# Side chains at the interface: a minibinder for dephospho-CoA kinase

Our target is dephospho-CoA kinase from Actinomycetes, the enzyme that completes coenzyme A synthesis. The site we're looking at is mostly helical, a stretch of hydrophobic side chains with several charged ones among them.

Here is the target sequence, which may be one domain of the protein: MTADNRPGLRISVVGLAGAGKSTCASLIEEYARDKGLAHARIKLAAPLYDLQDEVYRRAGAVLREGAQDQVLMEALADAMRRIRPDALVADFTARLAGTDADLVVNDDLRDPHVDAPALRGHGFRVLRITCDEEVRRQRLAGRGDPSRADRSTREIDLITPDAVIDNGADLDTYRSAVHTLLGSWL

And here is our starting binder, 63 residues long: NRFLDRYFFPSGDLDDKRAFMRDVGDAFRAHPDPQSAPILRAFAQFVLGDPAEVEAFDDAYEQ

Predicted structure:
Amino acid sequence: MTADNRPGLRISVVGLAGAGKSTCASLIEEYARDKGLAHARIKLAAPLYDLQDEVYRRAGAVLREGAQDQVLMEALADAMRRIRPDALVADFTARLAGTDADLVVNDDLRDPHVDAPALRGHGFRVLRITCDEEVRRQRLAGRGDPSRADRSTREIDLITPDAVIDNGADLDTYRSAVHTLLGSWL
Amino acid sequence: NRFLDRYFFPSGDLDDKRAFMRDVGDAFRAHPDPQSAPILRAFAQFVLGDPAEVEAFDDAYEQ
């Protein structure tokens, strides 16, 4: 306690695409602001997004704002894991060590075999977000994001949550549930 | 690129870099897109560096 004076909470938000993970991360950041807590969001895939942005810029190629080249991102991730399975989490750990925040949020944990155990070893609690399957599919269709109810769904299920919040009601209900949970974890 | 150098190719082995680019190229061939070639070429510049290696990759991808 005396050597580490900063109260801290590290949360990894997991769930299927379209379940509301990004909204959850924003609600966590809102809580941090309301409490005067320093916060940071750290993505496992941040270096891959940086590579994507630089590659597209250099190629003179167009990427719609907020979009990802999913073929490139999956190809990069697959190839990197074949050579060094912990590459993303090793980089994440280095960035985490340089982060001075009371509340750290990760919202892109998907790998139950290497990344999840590593994040838990760094004190991350896992918050799983669920929602009505029909609502989730509609959100994905409206954004142009493909949905796969296959291996990705099963992989998320292998990551044991410390808490589960359903995003099936309105935003105020979702906010209250997230903020109540955070209060109980601090 | 610090991430690639530090965590992916610590030895700088050119054969590893070539194999990595081949894997990425194969994934792109499975999902054809008019922007694939210039994107892969730009990525090869980051990974391979040497212009001769980049041209060799680019030629092989087009085969």
């Amino acid at each position: 306690m005396t050597a580490d004076n900063r109260p801290g909470l590290r949360i990894s938000v997991v769930g299927l695409a379209g379940a509301g993970k990004s909204t959850c991360a924003s609600l966590i950041e809102e809580y941090a602001r309301d409490k005067g807590l320093a916060h940071a969001r750290i993505k496992l895939a941040a270096p891959l997004y940086d590579l994507q942005d630089e590659v597209y810029r250099r190629a003179g190629a167009v990427l719609r704002e907020g979009a990802q080249d999913q073929v490139l991102m999956e190809a990069l991730a697959d190839a990197m894991r074949r050579i060094r399975p912990d590459a993303l989490v090793a980089d994440f750990t280095a960035r985490l060590a340089g982060t001075d925040a009371d509340l750290v949020v990760n919202d892109d944990l998907r790998d139950p075999h290497v990344d999840a155990p590593a994040l838990r070893g760094h004190g991350f609690r896992v918050l799983r977000i669920t929602c009505d399957e029909e609502v989730r599919r509609q959100r994905l269709a409206g954004r142009g994001d493909p949905s796969r109810a296959d291996r990705s769904t099963r992989e998320i299920d292998l990551i044991t949550p410390d808490a589960v919040i359903d995003n099936g009601a309105d935003l105020d209900t979702y906010r209250s549930a997230v903020h109540t949970l955070l209060g109980s974890w601090l | 690129n610090r991430f690639l150098d530090r965590y992916f190719f610590p030895s700088g082995d050119l054969d590893d870099k070539r194999a990595f680019m081949r894997d990425v190229g194969d994934a792109f061939r499975a999902h054809p897109d008019p922007q694939s070639a210039p994107i892969l070429r730009a990525f090869a510049q980051f990974v391979l560096g040497d212009p001769a290696e980049v041209e060799a990759f680019d030629d092989a991808y087009e085969q």

Every structure and binding effect I describe is computed, and none is measured.

Three binder helices meet the target. At the start, Phe3 in the first lies against target Pro47 and Met80, Phe20 in the second against target Leu76 and Ala79, and Ala42 in the third against target Val55. Each variant makes one replacement in the best design so far and is compared with it.

## Phenylalanine 46 to isoleucine

If I had to sum up the prediction for phenylalanine 46 to isoleucine, I'd say far better. In the binder's third helix, Phe46 rests against target Glu54, Val55 and Arg58. Isoleucine keeps those partners and adds target Leu51. Among other shifts, binder Asn1 gains a hydrogen bond to target Glu54. My inference is that the rigid ring fits poorly here, and that removing it lets the helix settle. We carry Ile46 forward.

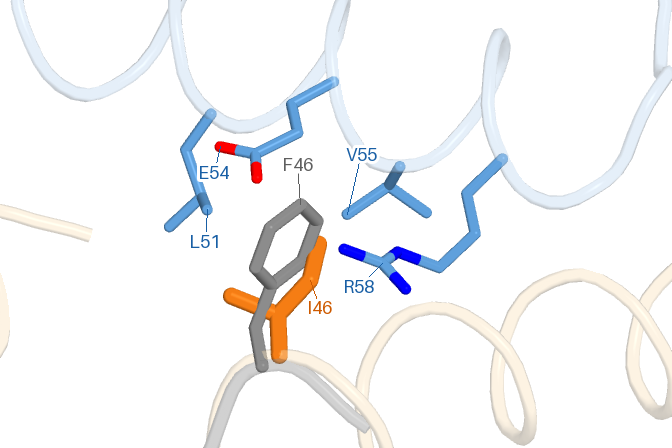
Phenylalanine 46 to isoleucine, with the old side chain gray, the new one orange, and target Leu51, Glu54, Val55 and Arg58 blue. Here and below, any dashes link polar atoms that lie close in one sampled model; the description keeps to bonds found in a majority of the models.

## Phenylalanine 43 to leucine

With phenylalanine 43 to leucine, the predicted grip on the target is tighter than before. One turn back along the same helix, leucine keeps the ring's contacts with target Leu51, Val55 and Leu76, giving up Leu72. Meanwhile, binder Phe20 reaches target Met80, and binder Ile39 reaches target Val55. A smaller hydrophobic side chain may let its neighbours pack more closely. Leu43 stays.

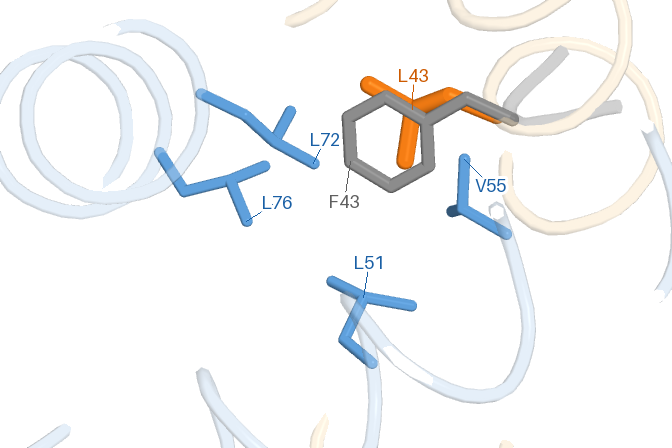
Phenylalanine 43 to leucine, beside target Leu51, Val55, Leu72 and Leu76.

## Phenylalanine 20 to alanine

When we change phenylalanine 20 to alanine, binding is expected to weaken. From the binder's second helix, the ring covers target Leu76, Ala79 and Met80. Alanine touches target Ala79 and Ile83 but loses the others, and binder Phe3 also comes away from target Pro47 and Met80. A lone methyl group probably leaves this hydrophobic patch underfilled, so we keep Phe20.

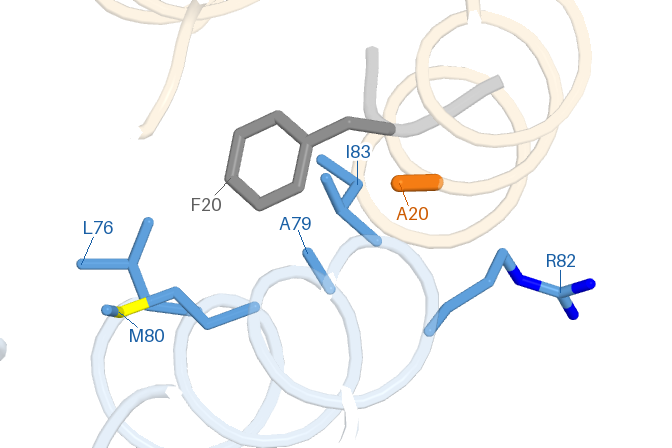
Phenylalanine 20 to alanine, with target Leu76, Ala79, Met80, Arg82 and Ile83.

## Phenylalanine 28 to tyrosine

What phenylalanine 28 to tyrosine produces, in the prediction, is essentially unaltered binding. Either ring, on the second helix, lies against target Val71 and Leu72. Tyrosine adds a hydrogen bond to target Asp69, but that bond may only repay the cost of pulling both polar groups away from water. Phe28 remains.

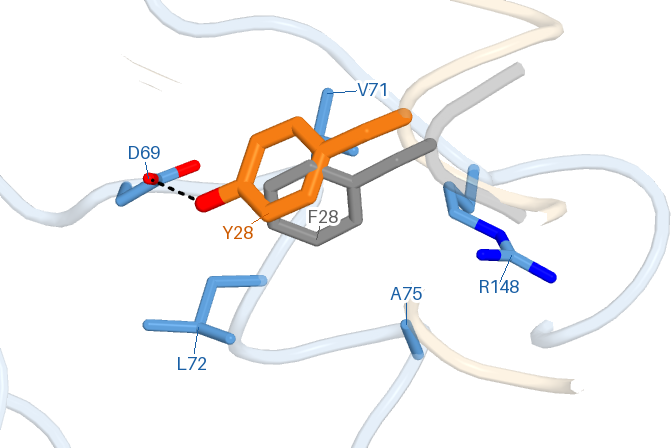
Phenylalanine 28 to tyrosine, near target Asp69, Val71 and Leu72.

## Glutamine 35 to phenylalanine

In terms of predicted binding, glutamine 35 to phenylalanine is neither a gain nor a loss. This third-helix glutamine only grazes target Tyr56 and Ala61, and phenylalanine finds no lasting partner. Extra hydrophobic surface presumably earns little unless it is buried against something. We stay with Gln35.

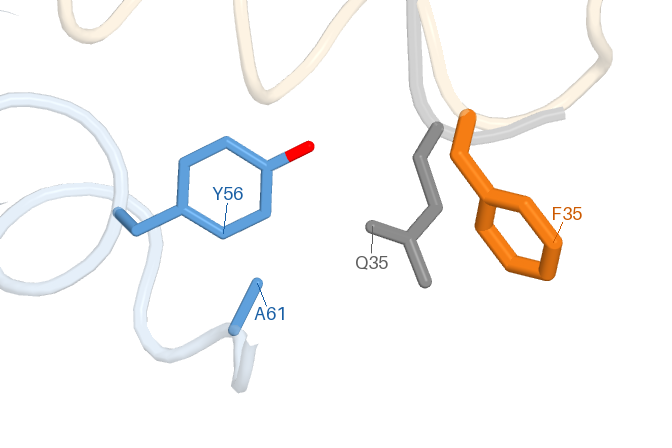
Glutamine 35 to phenylalanine, with target Tyr56 and Ala61.

## Alanine 27 to phenylalanine

In a word, the computed effect of alanine 27 to phenylalanine is neutral. Alanine, in the second helix, touches target Ala75, while the ring extends to Val71 and Glu74 as well. Other contacts shift, with binder Asp16 leaving target Ile83. The contacts don't explain why the broader footprint brings no benefit. Ala27 stays.

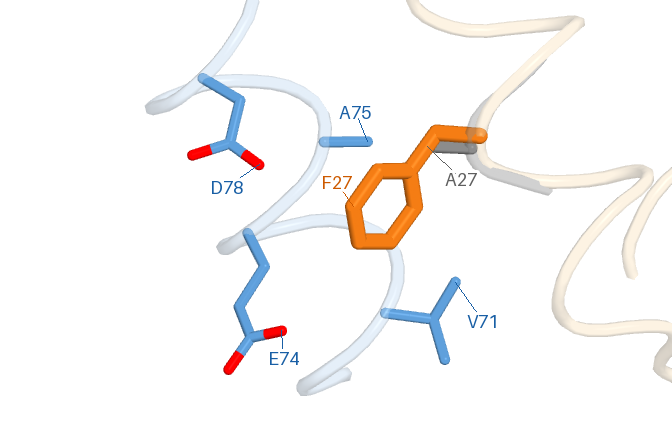
Alanine 27 to phenylalanine, alongside target Val71, Glu74, Ala75 and Asp78.

## Phenylalanine 8 to valine

The phenylalanine 8 to valine variant has a tighter modelled grip than the best design so far. In the first helix, Phe8 meets target Met80, Ile83 and Arg84. Valine keeps the hydrophobic partners, Met80 and Ile83, and the neighbouring binder Phe9 now settles against target Ile83 too. I suspect the ring is bulkier than this spot needs, and trimming it makes room for that neighbour. We carry Val8 forward.

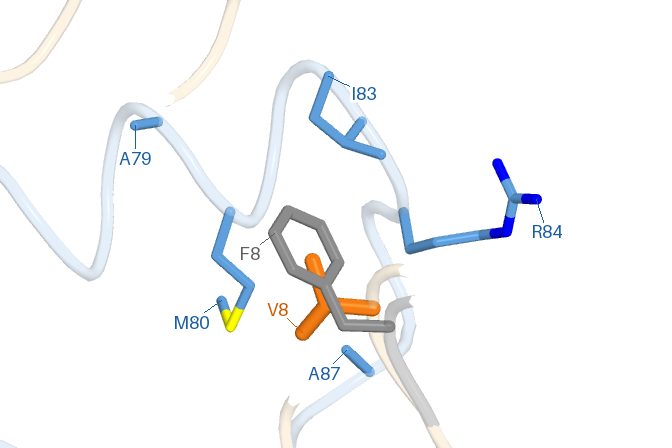
Phenylalanine 8 to valine, near target Met80, Ile83 and Arg84.

## Valine 24 to leucine

When we take valine 24 to leucine, predicted binding persists about unchanged. From the second helix, valine touches target Ala75, and the longer leucine adds Leu76. But binder Ala27 loses its own contact with target Ala75, so we may just be trading one small hydrophobic contact for another. We keep Val24.

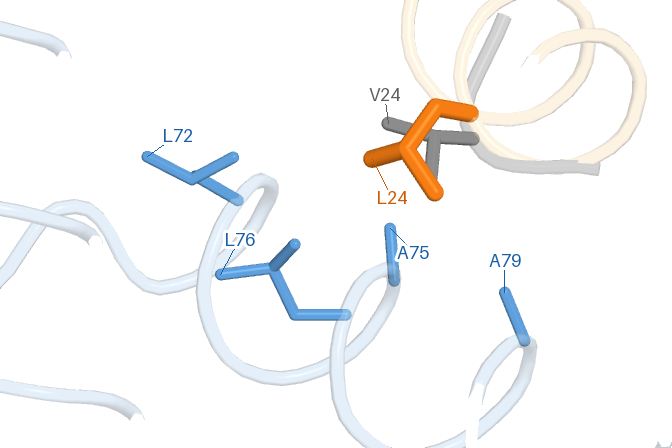
Valine 24 to leucine, with target Leu72, Ala75, Leu76 and Ala79.

## Tyrosine 7 to valine

What we get from tyrosine 7 to valine is much the same computed affinity. This first-helix tyrosine lies along target Ala87, Ala90 and Asp91. Valine retains Ala87 and meets target Arg84, where it also makes a backbone hydrogen bond. Those new contacts may offset the lost reach of the ring. Tyr7 remains.

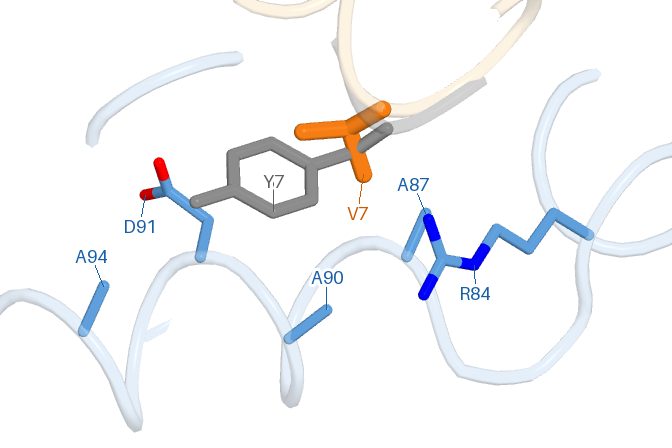
Tyrosine 7 to valine, beside target Arg84, Ala87, Ala90 and Asp91.

## Valine 8 to leucine

As for predicted binding, valine 8 to leucine is level with the best design so far. Both side chains reach from the first helix to target Met80 and Ile83. This spot seems content with either aliphatic shape, so phenylalanine's drawback may be its broad, flat ring. Val8 stays.

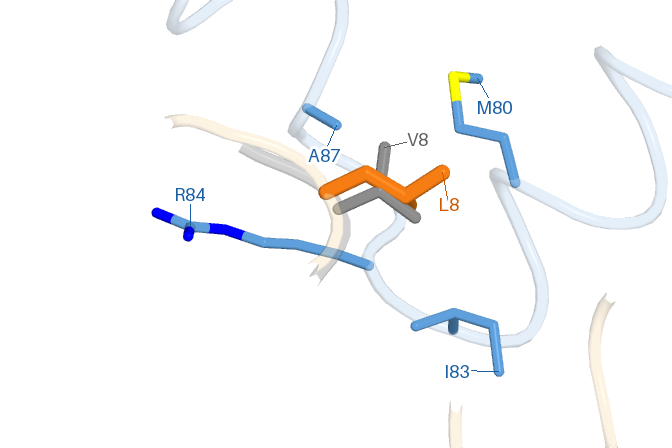
Valine 8 to leucine, with target Met80, Ile83, Arg84 and Ala87.

## Aspartate 23 to proline

My one-word summary of the prediction for aspartate 23 to proline is neutral. Aspartate, in the second helix, touches target Ala79 and forms a salt bridge with target Arg82. Proline keeps only Ala79, and it tends to strain helices. However, binder Asp16 gains a salt bridge to target Arg84, which may compensate. We keep Asp23.

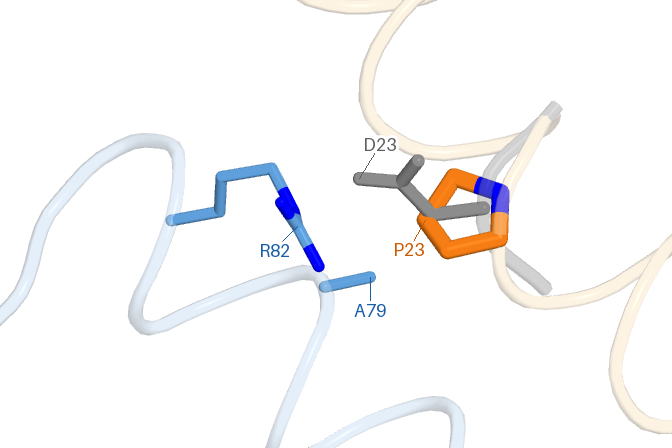
Aspartate 23 to proline, next to target Ala79 and Arg82.

## Proline 38 to tyrosine

With proline 38 to tyrosine, the modelled grip is no tighter or looser than before. Both residues merely brush target Ala59 from the third helix, although binder Ile39 picks up target Leu72 in the variant. The position is probably too peripheral for a larger side chain to matter. Pro38 remains.

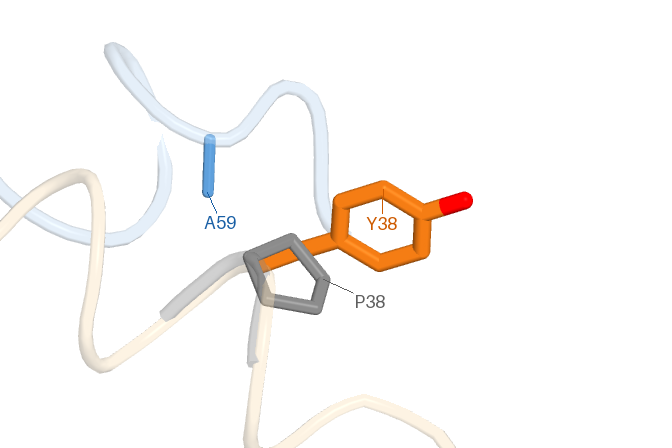
Proline 38 to tyrosine, with target Ala59.

## Tyrosine 7 to leucine

When we change tyrosine 7 to leucine, binding is expected to hold steady. Back in the first helix, leucine keeps tyrosine's contacts with target Ala87, Ala90 and Asp91. Taken with the valine variant, this suggests that neither the ring nor its hydroxyl is essential. We continue with Tyr7.

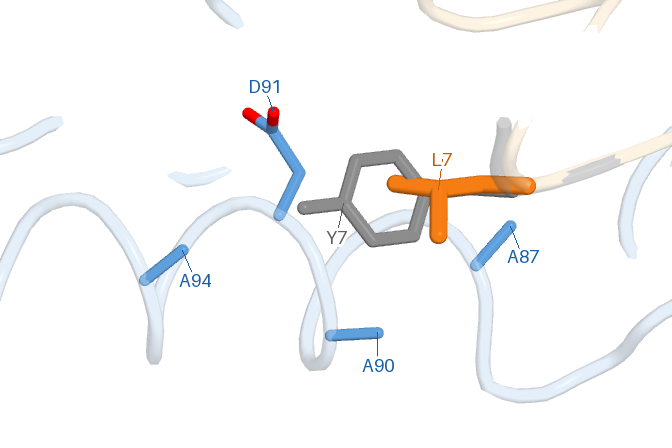
Tyrosine 7 to leucine, alongside target Ala87, Ala90, Asp91 and Ala94.

## Leucine 43 to tryptophan

What leucine 43 to tryptophan produces is weaker predicted binding. This third-helix position still meets target Leu51, Val55 and Leu76, and a few contacts appear elsewhere. But in the binder's second helix, Val24 and Ala27 lose target Ala75, and Phe28 loses target Val71. The large indole may wedge that helix away, which fits leucine's advantage over phenylalanine too. Leu43 stays.

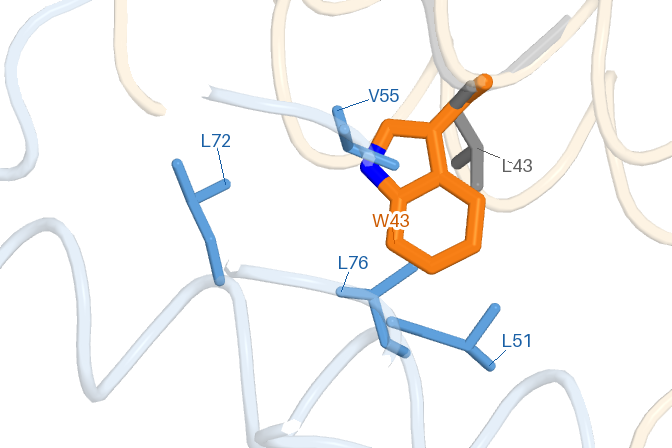
Leucine 43 to tryptophan, among target Leu51, Val55, Leu72 and Leu76.

## Isoleucine 46 to arginine

In terms of computed binding, isoleucine 46 to arginine is neither a step forward nor a step back. The third helix gives up isoleucine's packing against target Leu51, Glu54, Val55 and Arg58 for a salt bridge to Glu54. Apparently this partly hydrophobic, partly charged surface accepts either compact packing or a flexible, complementary charge. We keep Ile46.

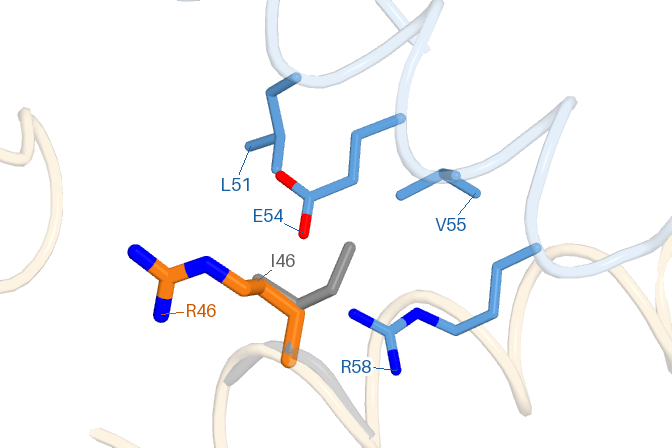
Isoleucine 46 to arginine, with target Leu51, Glu54, Val55 and Arg58.

## Phenylalanine 9 to arginine

If I had to give the prediction for phenylalanine 9 to arginine one word, it'd be worse. From a binder loop, Phe9 leans on target Ile83, whereas arginine finds no stable contact. Binder Val8 also loses target Ile83, and binder Asn1 loses its hydrogen bond to target Glu54. A charged side chain is probably a poor substitute for hydrophobic cover over that isoleucine. Phe9 remains.

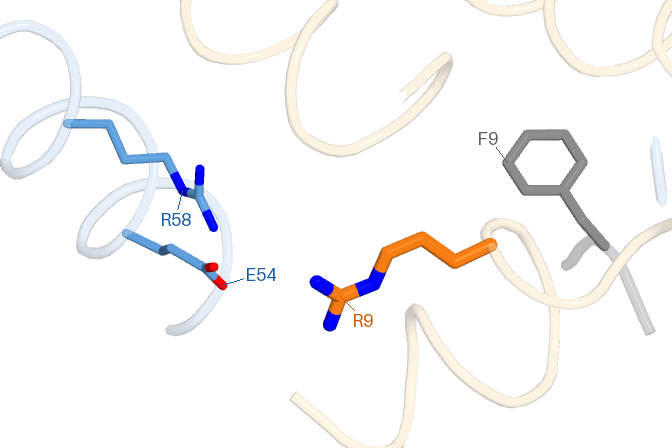
Phenylalanine 9 to arginine, with the old binder overlaid on the new pose and target Glu54 and Arg58 drawn.

## The replacements taken together

The best design overall combines phenylalanine 46 to isoleucine, phenylalanine 43 to leucine and phenylalanine 8 to valine. It is predicted to bind far better than the start, and its interface is modelled with confidence.

Here is its sequence: NRFLDRYVFPSGDLDDKRAFMRDVGDAFRAHPDPQSAPILRALAQIVLGDPAEVEAFDDAYEQ

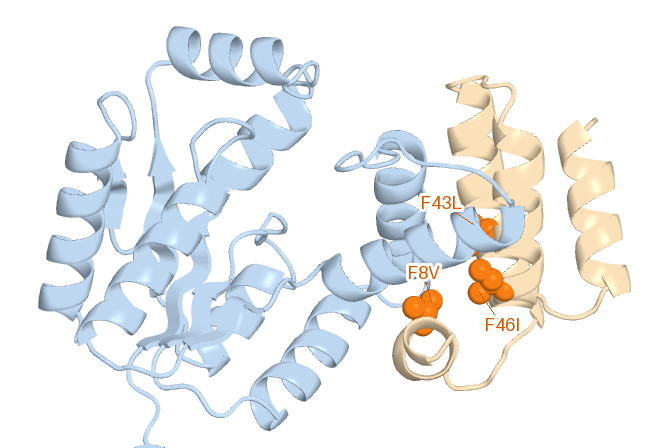
The whole final complex, with the target pale blue, the binder pale orange, and the side chains that differ from the start as orange spheres.

So what does this target want from a binder? The predictions favor hydrophobic side chains sized to their places. On the binder, that means leucine at 43, against target Leu51, Val55 and Leu76, and valine or leucine at 8, against target Met80 and Ile83. At binder position 46, isoleucine serves well, as does arginine paired with target Glu54.

They also favor keeping binder Phe20 over target Leu76, Ala79 and Met80, and binder Phe9 on target Ile83. Binder Phe3 makes broad contact, though no variant tests it. Binder positions 7, 23, 24, 27, 28, 35 and 38 tolerate the replacements tried, without a predicted gain.

What the predictions steer us away from is phenylalanine at binder positions 8, 43 and 46, tryptophan at 43, a side chain as small as alanine at 20, and arginine at 9.